# A nanobody against a Variovorax FHA domain-containing protein

The target is an FHA domain-containing protein from an unclassified Variovorax.

Target sequence: MKRSLIQLDHGLSKLTILPSNNVVIGRDSVCDVVVYDERVSRQHVRIAMSRYTSGILDLSSRNGLYVNGFKVKAGQLRHLDVIRIGNTRFRFFETAPVGPDSALALMQST

Starting nanobody, numbered sequentially along the chain: QVQLVETGGGLVQPGGSLRLSCTASGFSLSFVNVTWYRQAPGKQRELVAVIRYDGGPTNYTDSVRGRFTISRDNTKNMVYLQMNSLKPEDTAVYYCNVYFLESWGQGTQVTVSS

All structures and binding effects described here come from computation, not from experiment.

## The three CDRs and the target's strands

The first variant puts tyrosine in place of the binder's Phe31, alanine in place of Tyr53 and arginine in place of Tyr99, and predicted affinity falls sharply. In the starting design, our reference for now, Phe31 rests on target Phe70 and Val72, Tyr53 on target Gln76 and Arg78, and Tyr99 hydrogen-bonds to the backbone of target Met49 and Ser50. The variant cannot be placed reliably, and no single mutation can be blamed.

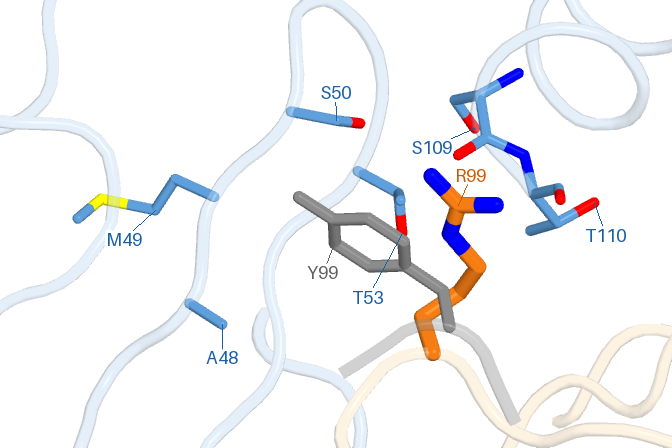
Arginine in place of Tyr99, overlaid on the earlier pose near target Met49, Ser50 and Thr53, with the old side chain gray, the new one orange and target residues blue. Here and below, any dashes link polar atoms that lie close in one sampled model; the description keeps to bonds found in a majority of the models.

With leucine in place of Asn33 in CDR1, the nanobody is predicted to bind much more weakly. The asparagine lies against target Gln76, whereas the leucine variant finds no dependable binding mode. A bulkier, nonpolar side chain may sit poorly beside that amide.

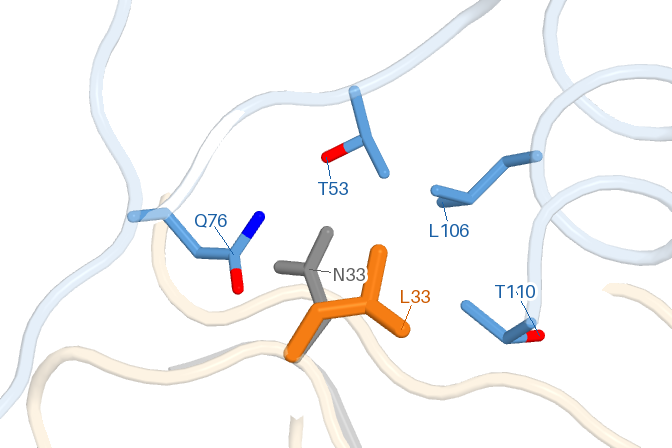
Leucine in place of Asn33, overlaid on the earlier pose near target Gln76 and Thr110.

Isoleucine in place of Pro57 in CDR2 lowers predicted affinity. The proline makes no lasting contact with the target, so lost contacts do not explain why the variant's placement becomes uncertain.

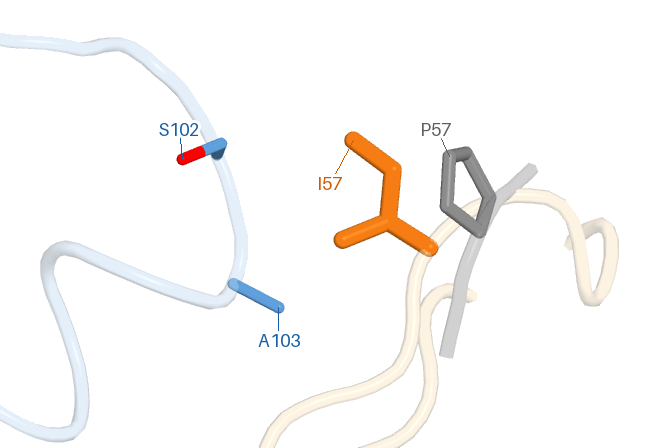
Isoleucine in place of Pro57, with target Ser102 and Ala103.

Next come serine in place of Asn33, arginine in place of Thr35 and tryptophan in place of Tyr99, and predicted affinity drops steeply. Thr35 and Tyr99 both touch target Thr110 in the reference, the threonine through a hydrogen bond. The variant yields no trustworthy complex. Crowding by the larger side chains is plausible, but position 33 changes too.

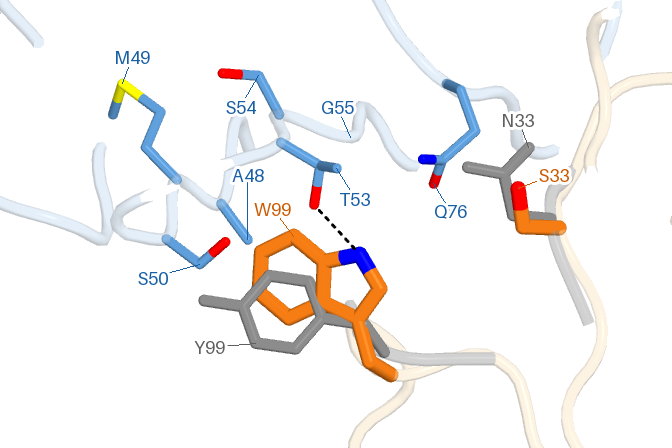
Tryptophan in place of Tyr99 and serine in place of Asn33, near target Met49, Ser50, Thr53 and Gln76.

A variant with serine in place of Thr35, glutamate in place of Asp54 and lysine in place of Phe100 is predicted to bind far more weakly. In the reference, Asp54 forms a salt bridge with target Arg78, and Phe100 covers target Gly55, Ile56 and Ala74 to Gln76. No convincing pose emerges. Lysine seems a poor match for that uncharged surface, though its effect is not isolated.

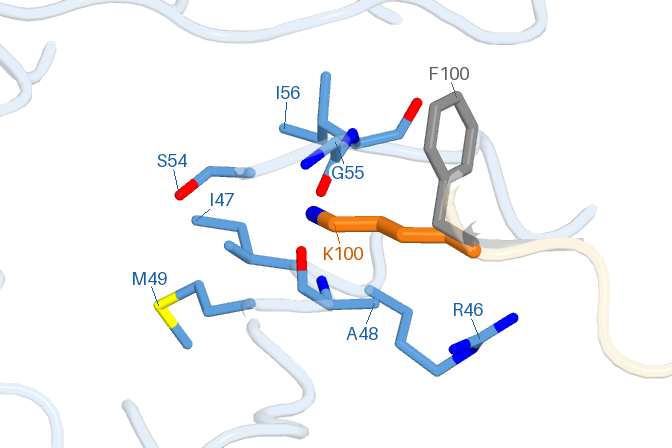
Lysine in place of Phe100, overlaid on the earlier pose near target Ser54, Gly55 and Ile56.

## CDR1 along target Lys73 to Gln76

With tryptophan in place of Phe27, predicted affinity rises sharply. The phenylalanine only grazes target Lys73 and Ala74, while the larger indole settles against both, probably burying more of their aliphatic surface. The binder's Val2 also gains contact with target Leu57, although Thr35 loses its hydrogen bond and Phe100 leaves target Gln76. This variant becomes the reference.

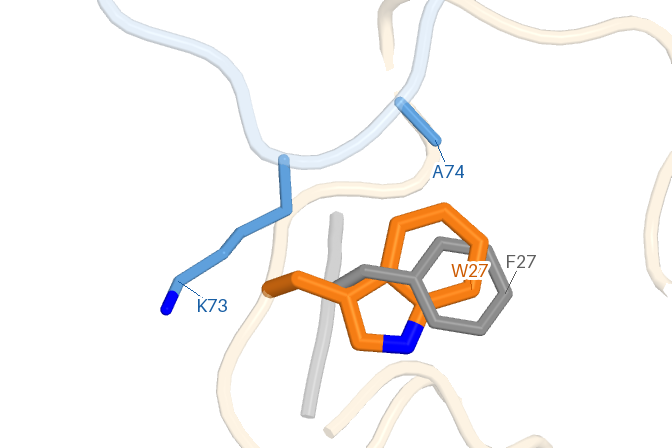
Tryptophan in place of Phe27, with target Lys73 and Ala74.

Threonine in place of Asn33 is predicted to make the nanobody bind much more weakly, and the model cannot settle on a complex. Since leucine also fares badly here, polarity alone does not seem to be the requirement. The shape of asparagine's amide beside target Gln76 may matter.

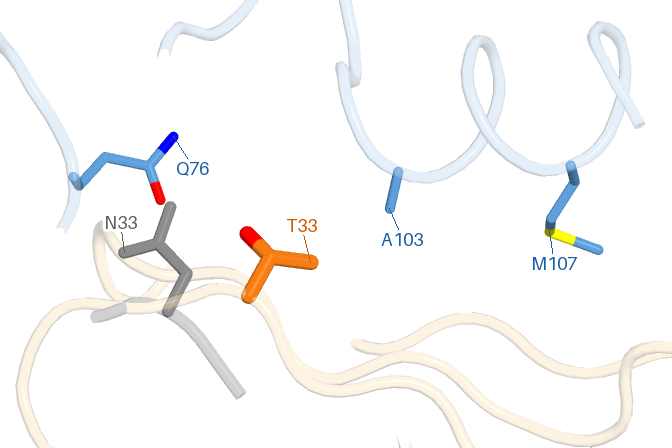
Threonine in place of Asn33, with target Gln76, Ala103 and Met107.

## CDR2 and the target's C-terminal helix

Isoleucine in place of Val50 leaves predicted affinity essentially unchanged. Both side chains lie against Leu106 and Met107 in the target's helix, and the extra carbon finds no new partner. The reference keeps valine.

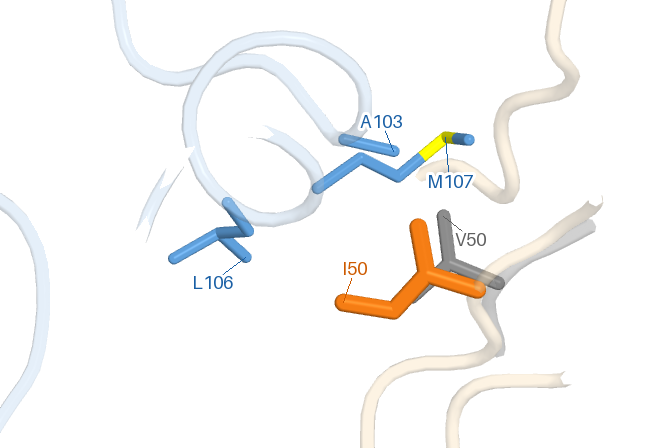
Isoleucine in place of Val50, with target Leu106 and Met107.

Predicted affinity also holds steady with glutamine in place of Asn59. The asparagine hydrogen-bonds to the backbone of target Leu106, whereas the longer glutamine only brushes target Leu104 and Met107. The binder's Phe100 loses a backbone hydrogen bond to target Arg46 as well, so neither bond looks essential. The mutation is not kept.

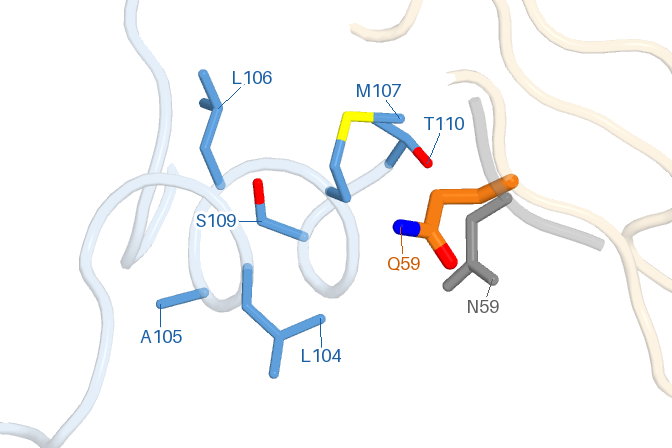
Glutamine in place of Asn59, with target Leu104, Leu106 and Met107.

With glutamate in place of Val50, the nanobody is predicted to bind about as tightly as the reference. The charged side chain gives up valine's hydrophobic contact with target Leu106 and Met107, and the pose shifts. That contact apparently contributes little, or the shift compensates. Valine stays.

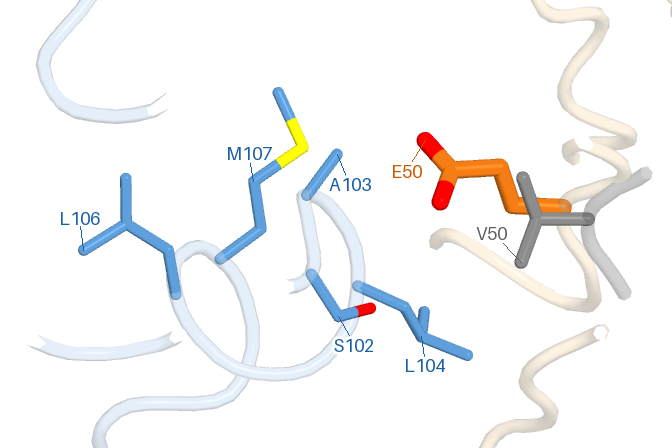
Glutamate in place of Val50, with target Ala103, Leu106 and Met107.

## CDR3 and the flanking loops

Phenylalanine in place of Tyr99 in CDR3 raises predicted affinity. In the current reference, the tyrosine touches target Ser50 and Thr53 without the hydrogen bonds it made at the start. Phenylalanine keeps target Thr53 and reaches target Ala48 and Ser54, perhaps because a ring with no hydroxyl to satisfy can lie closer to the strands. This variant becomes the reference.

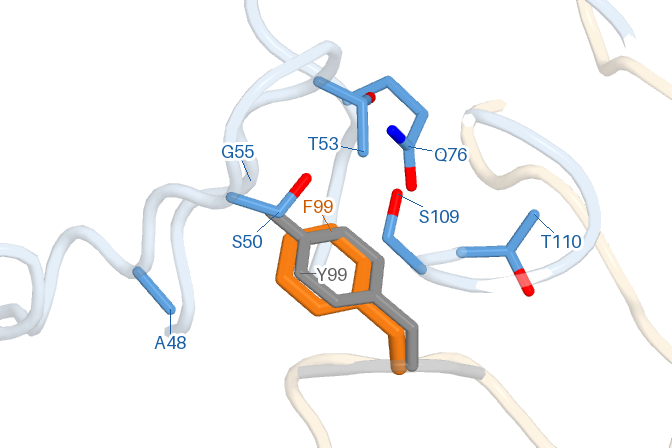
Phenylalanine in place of Tyr99, with target Ala48, Ser50 and Thr53.

With glycine in place of Phe31, predicted affinity falls a long way, and the binder's position is unresolved. Glycine has nothing to offer target Phe70 and Val72. Its flexibility may also unsettle this residue's backbone hydrogen bond with target Gln76.

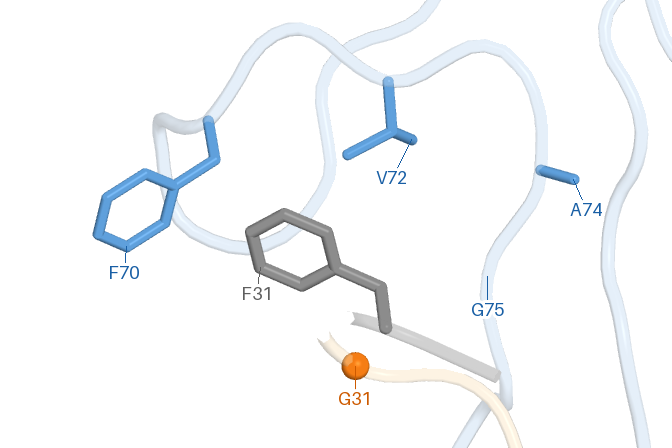
Glycine in place of Phe31, overlaid on the earlier pose near target Phe70 and Val72.

Isoleucine in place of Pro57, now in a background carrying Trp27 and Phe99, makes no appreciable difference to predicted affinity. Unlike proline, it reaches target Ser102, Ala103 and Leu106. The binder's Asn59 gains a hydrogen bond to the backbone of target Ala103, and Phe100 picks up target Ala48 and Leu57. These additions bring no net benefit, so proline stays.

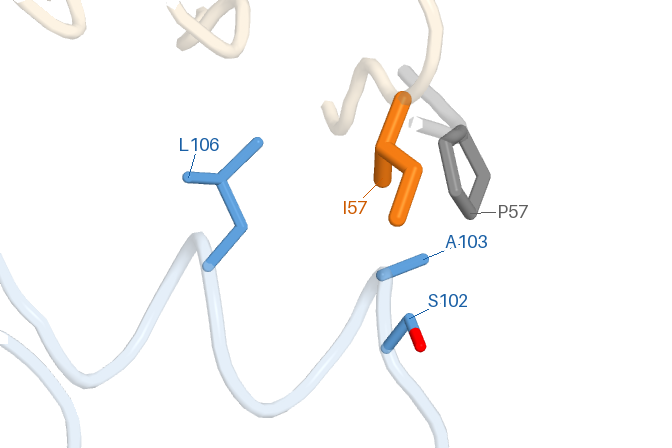
Isoleucine in place of Pro57, with target Ser102, Ala103 and Leu106.

Combining tyrosine in place of Phe31, phenylalanine in place of Tyr53 and leucine in place of Phe99 gives a variant predicted to bind more weakly. Position 31 keeps its contacts. Position 53 still lies against target Gln76 and Arg78 but loses a hydrogen bond to the arginine, while Leu99 trades target Ala48, Thr53 and Ser54 for Thr110. Either loss could contribute.

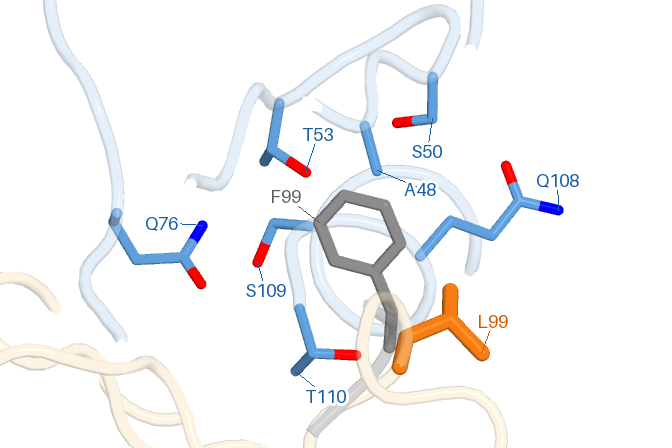
Leucine in place of Phe99, with target Ala48, Thr53 and Thr110.

## Around target Ala74 and Leu57

Predicted affinity falls steeply with isoleucine in place of Val32 in CDR1. Valine sits against target Ala74 and Gly75, and the variant has no well-defined pose. With its neighbours as they are, this close fit may not accommodate another carbon.

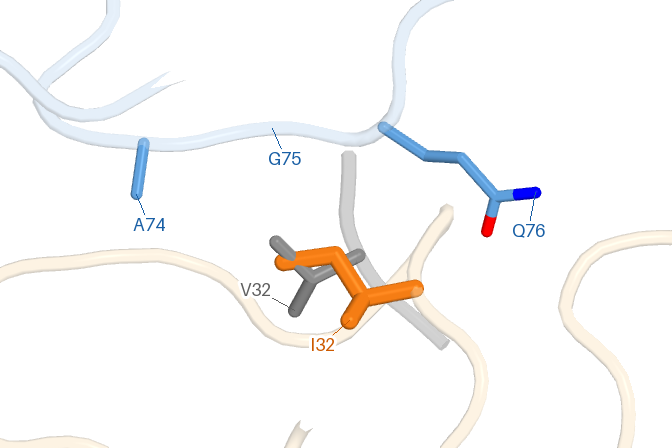
Isoleucine in place of Val32, with target Ala74, Gly75 and Gln76.

Putting phenylalanine back in place of Trp27 lowers predicted affinity. The smaller ring still meets target Lys73 and Ala74. The binder's Phe99 even gains target Met49 and Ser50, and its Leu101 gains target Leu57. The contacts alone do not explain the fall, but the indole's broader surface could.

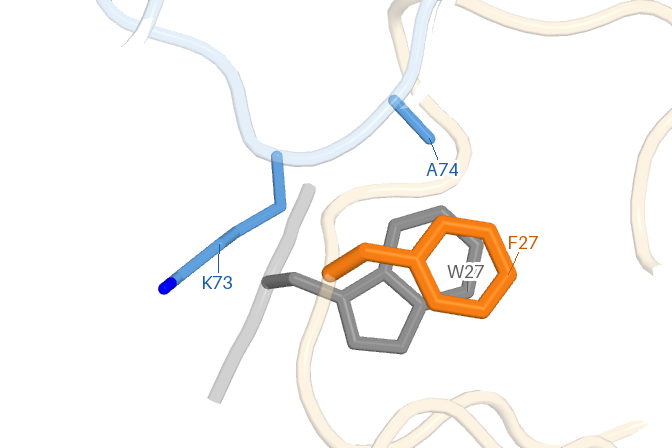
Phenylalanine in place of Trp27, with target Lys73 and Ala74.

With serine in place of Leu101 in CDR3, the nanobody is predicted to bind far more weakly. Leucine only skims target Leu57, but serine loses touch with it, as does the binder's Val2. Leu101 may therefore support a small hydrophobic cluster, mattering more than its direct contact suggests.

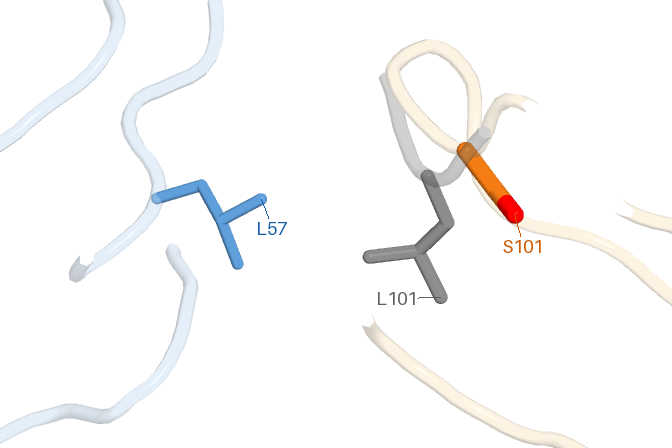
Serine in place of Leu101, with target Leu57.

A variant with isoleucine in place of Val32, proline in place of Thr35 and leucine in place of Tyr53 is predicted to bind more tightly. Ile32 retains target Ala74 and Gly75, and Pro35 meets target Thr110, which threonine no longer held. Leu53 keeps target Gln76 but releases Arg78. The binder's Asn33 now hydrogen-bonds to the backbone of target Thr110, and its Arg52 to that of target Leu106 and Ser109, while Phe99 loses target Thr53 and Phe100 loses target Ala74. Isoleucine 32 was costly alone, so its companions presumably change the fit, though none can take individual credit. All three are kept.

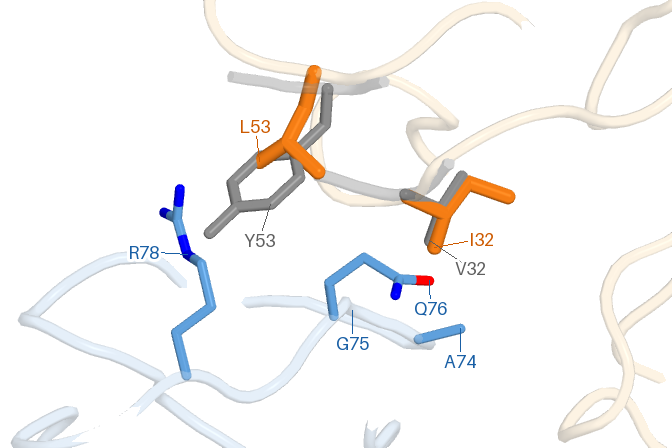
Isoleucine in place of Val32 and leucine in place of Tyr53, with target Ala74, Gly75, Gln76 and Arg78.

## What the target wants from a binder

That last variant is the best overall. It carries Trp27, Ile32, Pro35, Leu53 and Phe99, has a confidently modelled interface, and is predicted to bind far more tightly than the starting nanobody.

Final sequence: QVQLVETGGGLVQPGGSLRLSCTASGWSLSFINVPWYRQAPGKQRELVAVIRLDGGPTNYTDSVRGRFTISRDNTKNMVYLQMNSLKPEDTAVYYCNVFFLESWGQGTQVTVSS

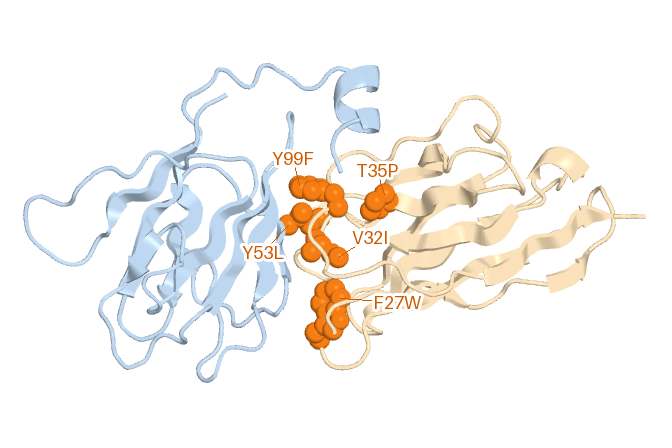
The final complex, with the target pale blue, the binder pale orange and side chains that differ from the start as orange spheres.

The predictions favor aromatic side chains spread across the target's strands and adjoining loops: tryptophan at binder position 27 against target Lys73 and Ala74, phenylalanine at 31 against target Phe70 and Val72, and phenylalanine rather than tyrosine at 99 near target Ala48 and Ser54. They also favor Asn33 beside target Gln76 and Leu101 near target Leu57. The binder's Phe100 over target Gly55 and its Asp54 salt bridge to target Arg78 persist in the final design, though neither is tested alone.

Binder positions 50 and 59, facing the target's helix, look tolerant, and extra contact from position 57 brings no predicted gain. The predictions argue against glycine at 31, leucine or threonine at 33, and serine at 101. At position 32, they favor isoleucine only in the company of Pro35 and Leu53, and otherwise valine.